What does a protein surface ask of the binder that sits on it? Take a 4'-phosphopantetheinyl transferase domain-containing protein from the Patescibacteria group as the target. Enzymes of this family attach a phosphopantetheine arm to carrier proteins.

Target sequence: MLGIDLVYLPEFEKKLKTFSLERIFLPHELSQNKSKESLVGIFAAKEAFFKAIGKKEDWLSVWIEKNKYGKPEIKTLLFDNKKIEVSISHAGEYVIAIVMIND

The binder is a nanobody, a single antibody domain whose three CDR loops usually do most of the gripping. Its residues are numbered straight along the chain.

Starting design: QVQLVESGGGLVQAGGSLRLSCAASGIDLGINAAAWYRQDPGKQRALVARISTDGTPGYDDSVKGRFTISRDNAKNTVHLQMNSLKPEDTAVYYCNAPDQWTGKLYWGQGTQVTVSS

Structure prediction before any mutation:
Amino acid sequence: MLGIDLVYLPEFEKKLKTFSLERIFLPHELSQNKSKESLVGIFAAKEAFFKAIGKKEDWLSVWIEKNKYGKPEIKTLLFDNKKIEVSISHAGEYVIAIVMIND
Amino acid sequence: QVQLVESGGGLVQAGGSLRLSCAASGIDLGINAAAWYRQDPGKQRALVARISTDGTPGYDDSVKGRFTISRDNAKNTVHLQMNSLKPEDTAVYYCNAPDQWTGKLYWGQGTQVTVSS
Repeated sequence: MLGIDLVYLPEFEKKLKTFSLERIFLPHELSQNKSKESLVGIFAAKEAFFKAIGKKEDWLSVWIEKNKYGKPEIKTLLFDNKKIEVSISHAGEYVIAIVMIND
Repeated sequence: QVQLVESGGGLVQAGGSLRLSCAASGIDLGINAAAWYRQDPGKQRALVARISTDGTPGYDDSVKGRFTISRDNAKNTVHLQMNSLKPEDTAVYYCNAPDQWTGKLYWGQGTQVTVSS
């Protein structure tokens, strides 16, 4: 399963005016990611994840951690025993995330 | 340290009810999502129900209308009310939740539910 999401930072900032951050991000995601650029990366990763599974689920059922080397990893309450890979890239005012899910 | 402890399993006849409880220590279930999983012998654990931080529930299609997930923040517990139980509901039930500080998922030890015909 594969998902990709491209996010325009000014459009994400407009969405923040209509949403509480706590509806999208877990407390540890907010405490560890202080910039709008890092938060939009997490948002794009969650969107890519929902595209990979083929359905929209609760934002807080999926979150991003960093491993001991700083590499992002996706965790979820929605399933166990699947391998999830994520990559996030920033360029100018755009963020792209790709998610791959394998058995 | 984080600990999740399930309770409330047992033997019940078809059509009966059970209430499972997941008590947490070391994490605050009031600010986390939580879920109930089931595991059949020789199979992977499968999602049964989940509850978001705002209290919005989600269910596997096989349990919709029969099971209700809820949270008691005062007792730092999550519950699964299981009504109209069927023999196919027989499994070990586990709760899980993330640590709000690290995002690491923790699992309870499981509680056996057995539904006789």

How does it sit? The CDR3 loop lies along the target's strand residues Trp63 and Glu65: the binder's Pro98 and Leu105 pack against Trp63, while the backbones of Gly103 and Lys104 hydrogen-bond to Trp63 and Glu65. The framework covers a target loop, where the side chain of Tyr37 hydrogen-bonds to the backbone of Leu77 and Phe79, and Arg45 forms a salt bridge with Asp80. In CDR2, Arg50 pairs with the target's Glu57.

Everything here, structures and outcomes alike, comes from computation; no experiment has yet checked any of it.

How would you characterise the impact of N32D, S52D and L105N, made together, on the bound state?

Prediction: the bound state is destabilised, so the running best stays as it is. Leu105 in CDR3 packs on the target's Trp63, Ser52 in CDR2 only grazes Asp58, and Asn32 in CDR1 has no lasting contact. With the replacements, the model settles on no reliable pose. Setting Asp52 near the acidic Asp58 probably invites repulsion, but three changes arrive together and none can be blamed alone.

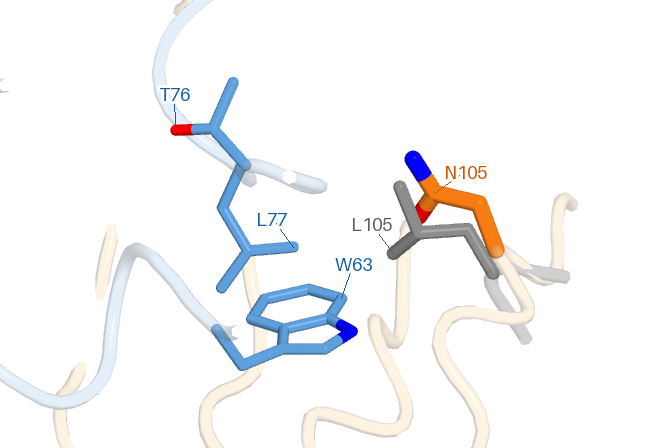
L105N, with the old side chain gray, the new one orange and the target's Trp63, Thr76 and Leu77 blue, laid onto the earlier design's pose. Dashes in these pictures mark polar contacts in a single prediction; only those that persist from model to model count as bonds in the text.

Does combining R50N, P98T and G103E strengthen the binding of the binder to the target?

Prediction: no, binding gets weaker, and this mutant is set aside. Before the change, Arg50 holds the target's Glu57 by a salt bridge, Pro98 packs on Trp63, and the backbone of Gly103 hydrogen-bonds to Trp63. Afterwards no trustworthy pose remains. Asn50 carries no charge to pair with Glu57, which may contribute, though the shares of the three replacements can't be separated.

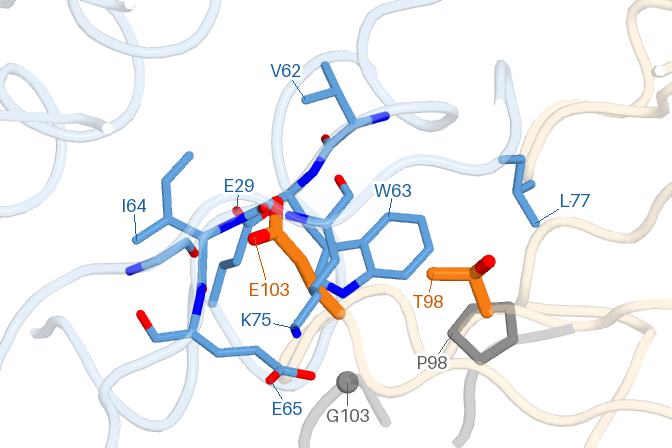
G103E and P98T beside the target's Trp63, Glu65 and Leu77, laid onto the earlier design's pose.

Does the P98S variant retain less affinity for the target than the running best?

Prediction: yes, it retains less, and proline stays at 98. This replacement stands alone, so the effect belongs to it. Pro98, in CDR3, rests against the target's Trp63; with serine the modelled placement is no longer dependable. The likely reason is polarity: a small hydroxyl side chain offers the tryptophan less nonpolar surface.

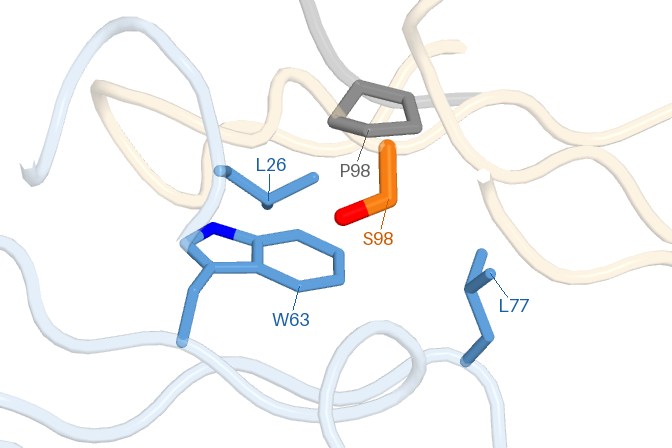
P98S near the target's Leu26, Trp63 and Leu77, laid onto the earlier design's pose.

Which direction does binding move with S52V?

Prediction: upward, and by a large margin; this mutant becomes the running best. Ser52 in CDR2 has only a glancing contact with the target's Asp58, whereas Val52 packs on Leu60 and Ser61. Tyr37 and Arg45 also gain packing on Asp80, while Gln100 gives up its backbone hydrogen bond with His28. Valine's nonpolar side chain plausibly suits Leu60 better than serine's polar one.

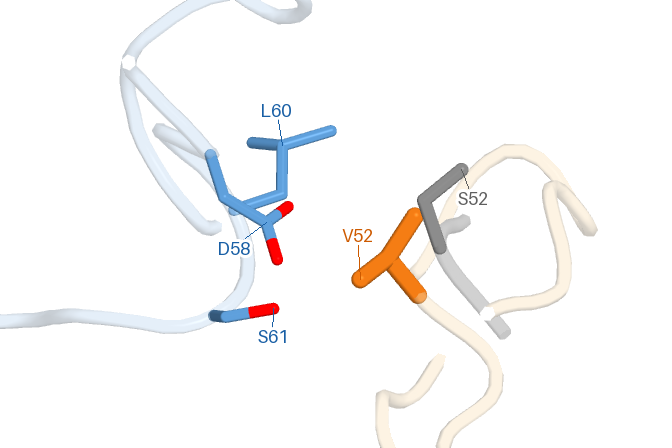
S52V with the target's Asp58, Leu60 and Ser61.

Judge the R50Y variant: does binding to the target drop?

Prediction: yes, it drops, and arginine stays. In the running best, Arg50 now forms its salt bridge with the target's Asp58. Tyr50 replaces that with a hydrogen bond to Asp58 and packs on Asp58, Leu77 and Leu78. Meanwhile Tyr37 loses its packing on Leu77, and Arg45 its packing on Asp80. Contacts are both won and lost, and they don't settle why the balance falls this way.

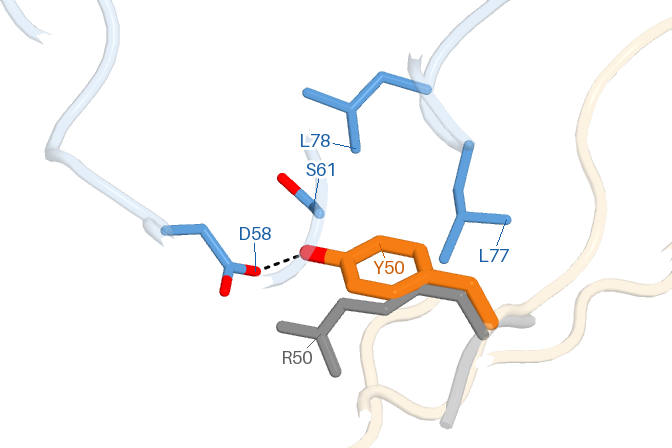
R50Y with the target's Asp58, Ser61, Leu77 and Leu78.

Does the trio R50K, I51L and P98L compromise binding relative to the running best?

Prediction: no, it's an improvement, and all three replacements are carried forward. Lys50 keeps the salt bridge with the target's Asp58 and adds packing on Ser61 and Leu78. Leu98 still packs on Trp63 and now reaches Leu26 too. Leu51 makes no lasting contact, much as Ile51 merely brushed Leu77. There are losses as well: Ala35 and Tyr37 no longer pack on Leu77. Leucine's larger nonpolar surface at 98 may help, but the gain belongs to the trio.

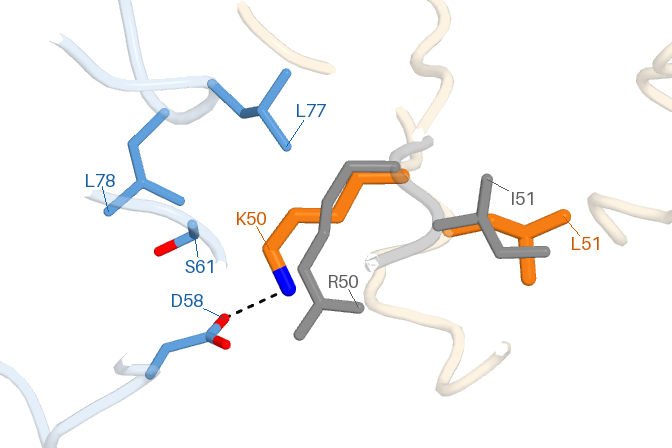
R50K and I51L with the target's Asp58, Ser61, Leu77 and Leu78.

How would you characterise the impact of A33S with K50L on the bound state?

Prediction: the bound state is stabilised, and the pair joins the running best. Lys50 gives up its salt bridge with the target's Asp58 and its packing on Ser61 and Leu78; Leu50 packs on Leu77 instead. Ser33, in CDR1, touches Leu77 as lightly as Ala33 did. Two nonpolar leucines meeting is a reasonable partial explanation, yet contacts disappear too, and the two replacements are never separated.

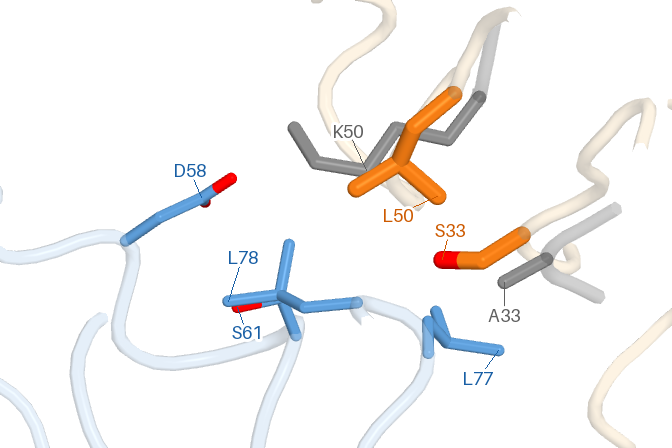
K50L and A33S with the target's Asp58, Ser61, Leu77 and Leu78.

Does S33D strengthen the binding of the binder to the target?

Prediction: no, binding gets far weaker, and serine remains at 33. Ser33 sits lightly beside the target's Leu77. With aspartate there, the model finds no placement it can stand behind. A negative charge facing a nonpolar leucine is a probable cause, since the light contact itself is little to lose.

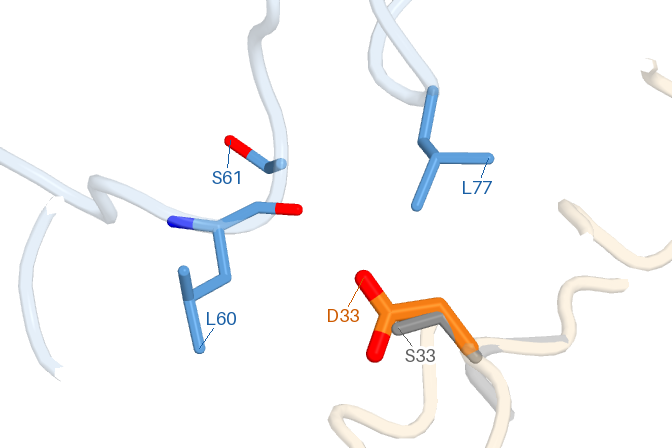
S33D near the target's Leu60, Ser61 and Leu77, laid onto the earlier design's pose.

Does the G103T variant retain less affinity for the target than the running best?

Prediction: yes, much less, and glycine stays. What does Gly103 contribute without a side chain? Its backbone hydrogen-bonds to the target's Trp63. With threonine, no convincing pose survives. The added side chain may crowd this close backbone contact, and with only one replacement made, the fall can be assigned to position 103.

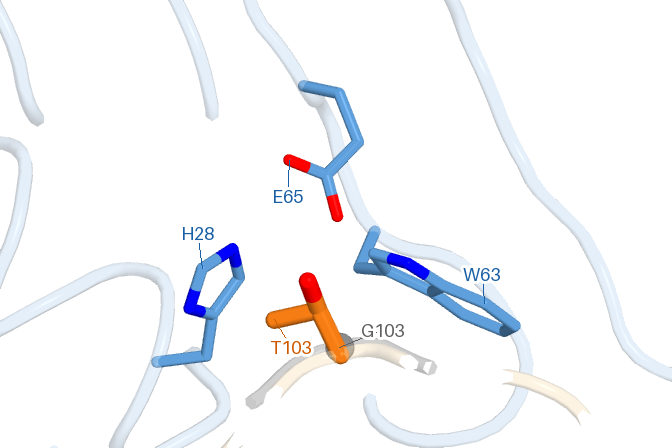
G103T near the target's His28, Trp63 and Glu65, laid onto the earlier design's pose.

Which direction does binding move with D54G?

Prediction: upward, so glycine at 54 enters the running best. Here is a puzzle: neither Asp54 nor Gly54, in CDR2, has a lasting contact with the target, and no other contact is seen to change. The interface offers no explanation for the gain.

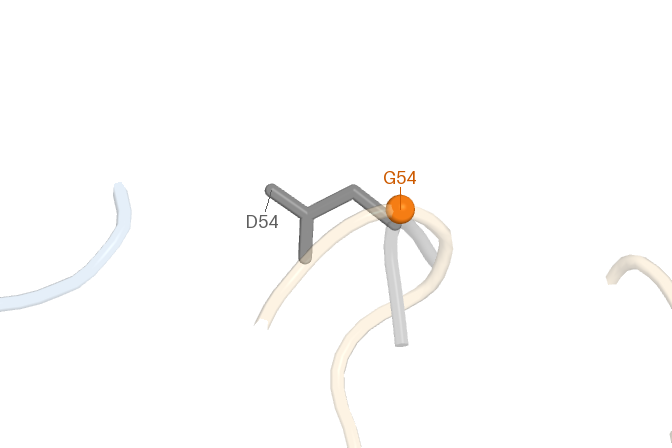
D54G in CDR2, with no target residue close enough to be drawn.

Judge the mutant carrying V52P, N96S and G103N: does binding to the target drop?

Prediction: yes, it drops steeply, and the running best is unchanged. Val52 packs on the target's Asp58, Leu60 and Ser61, Asn96 just grazes Leu77, and Gly103 supplies its backbone hydrogen bond to Trp63. None of this can be traced in the mutant, whose pose is unreliable. Asn103 puts a side chain where glycine had none, a plausible source of crowding, but the blame stays shared.

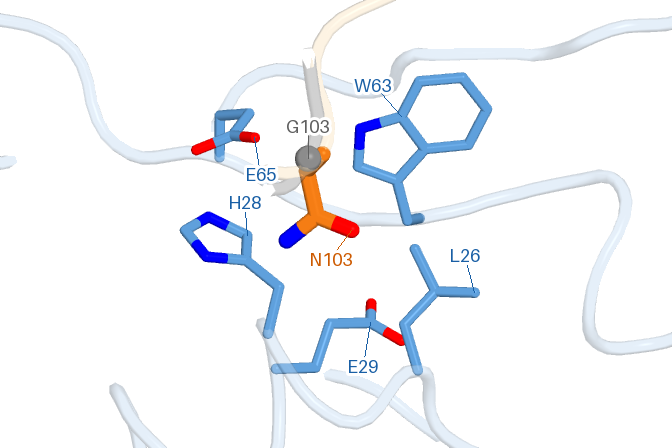
G103N near the target's His28, Trp63 and Glu65, laid onto the earlier design's pose.

Does L98R compromise binding relative to the running best?

Prediction: yes, it compromises it badly, and leucine stays. Leu98 packs on three target residues, Leu26, Trp63 and Leu77. Arginine leaves the model without a credible pose. A charged side chain is probably a poor match for this largely nonpolar patch.

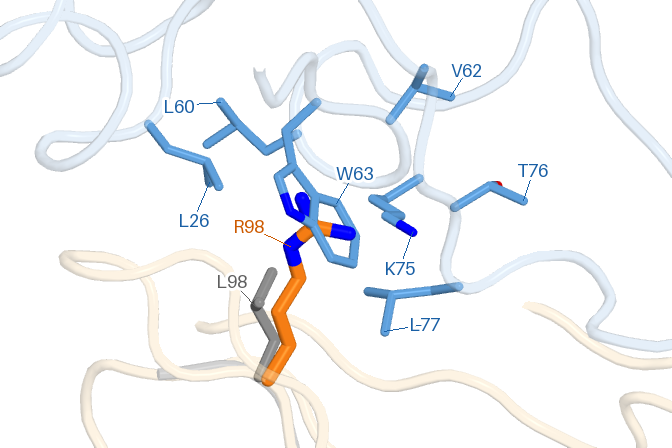
L98R near the target's Leu26, Trp63 and Leu77, laid onto the earlier design's pose.

If charge is unwelcome there, how would you characterise the impact of L98F, which is nonpolar, on the bound state?

Prediction: the bound state is strongly destabilised, and leucine is kept again. The same packing on the target's Leu26, Trp63 and Leu77 is at stake, and again no firm pose emerges. Being nonpolar is evidently not enough in the model. Perhaps the bulkier aromatic ring fits poorly, though without a dependable pose that remains a guess.

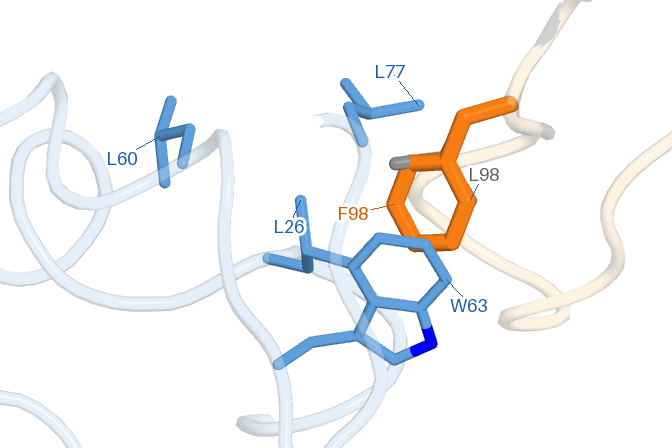
L98F near the target's Leu26, Leu60, Trp63 and Leu77, laid onto the earlier design's pose.

Does the combination of L98Y, G103F and L105M strengthen the binding of the binder to the target?

Prediction: no, binding gets far weaker, and nothing is carried forward. Leu98 packs on the target's Leu26, Trp63 and Leu77, the Gly103 backbone bonds to Trp63, and Leu105 lightly meets Leu77. The mutant keeps no pose worth trusting. Two large aromatic side chains may be hard to accommodate, but this combination cannot say which replacement does the harm.

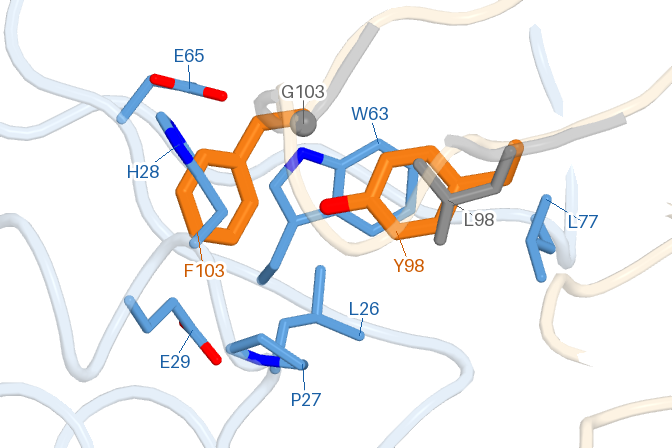
L98Y and G103F near the target's Leu26, His28 and Trp63, laid onto the earlier design's pose.

Does the variant with T102V and G103D retain less affinity for the target than the running best?

Prediction: yes, far less, and both original residues stay. In CDR3, the backbones of Thr102 and Gly103 hydrogen-bond to the target's His28 and Trp63 respectively. With the pair replaced, the modelled pose loses its certainty. Asp103 adds both bulk and charge beside that backbone contact, a possible cause, while the part played by Val102 stays unknown.

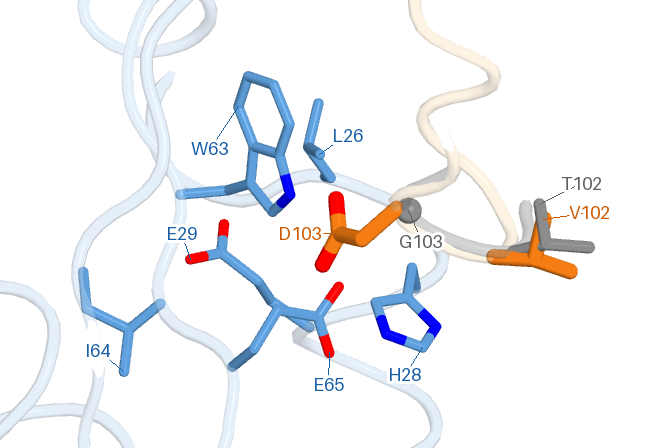
G103D and T102V near the target's His28, Trp63 and Glu65, laid onto the earlier design's pose.

Which direction does binding move when S33A, V52S and T102E are combined?

Prediction: downward, by a large margin, so the running best stands. Here the contacts can be read. Ser52 hydrogen-bonds to the target's Asp58 and packs on it, but the packing of Val52 on Leu60 and Ser61 is gone. Ala33 still touches Leu77 lightly, the backbone of Glu102 keeps its bond to His28, and Leu105 gains packing on Trp63 and Leu77. Losing nonpolar contact at 52 is a likely contributor, not a proven sole cause.

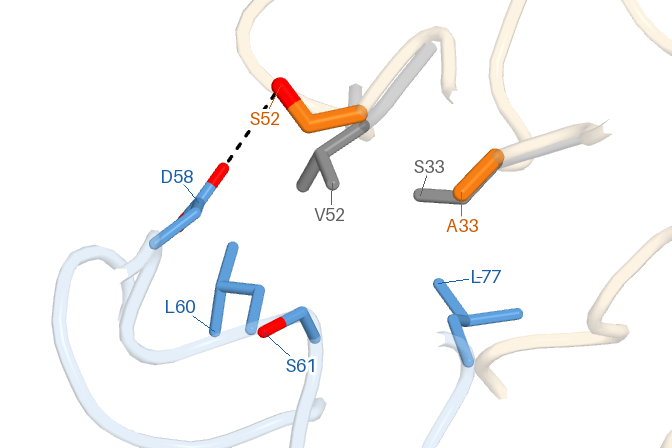
V52S and S33A with the target's Asp58, Leu60, Ser61 and Leu77.

Where does that leave us? The best design overall is the running best that took in D54G. It differs from the start by A33S, R50L, I51L, S52V, D54G and P98L, and is predicted to bind far better.

Final design: QVQLVESGGGLVQAGGSLRLSCAASGIDLGINSAAWYRQDPGKQRALVALLVTGGTPGYDDSVKGRFTISRDNAKNTVHLQMNSLKPEDTAVYYCNALDQWTGKLYWGQGTQVTVSS

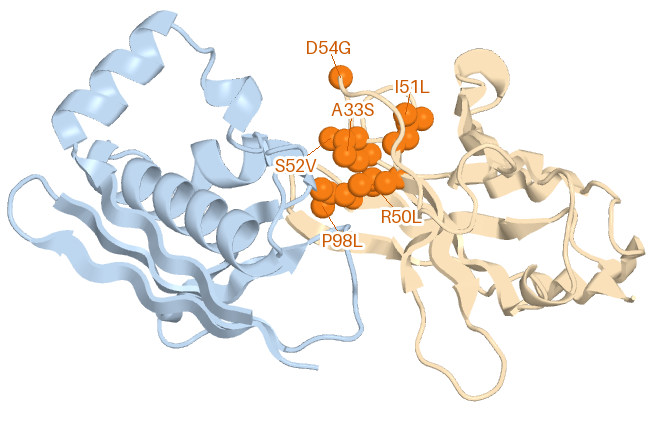
The whole final complex, with the target pale blue, the binder pale orange and the side chains that differ from the start shown as orange spheres.

So what does this target want from a binder? The predictions favor a nonpolar CDR3 residue at 98, set against Leu26, Trp63 and Leu77. Leucine serves there; serine, arginine and phenylalanine each fail alone, so both polarity and shape seem to matter. At 52 they favor valine over serine, packed on Leu60 and Ser61. At 103 they favor glycine, whose backbone meets Trp63: threonine fails alone, and every other replacement fails in company.

Position 33 wants something small and uncharged beside Leu77; aspartate is to be avoided. At 50, leucine is the residue kept, but it arrives with A33S, and lysine also appears in an improved combination, so a nonpolar side chain is not shown to be essential. Tyrosine there is disfavored. Glycine at 54 is favored for reasons the contacts don't reveal.

Around these, the framework holds the target's 77 to 81 loop: Tyr37 through the backbone of Leu77 and Phe79, Arg45 through Asp80, with Gln44, Leu47 and Trp107 packing nearby. None of these five is ever replaced, so keeping them is the cautious choice, not a tested rule. The backbones of Gln100, Trp101 and Thr102 add hydrogen bonds to His28; replacements at 102 appear only in losing combinations, so its side-chain needs remain open.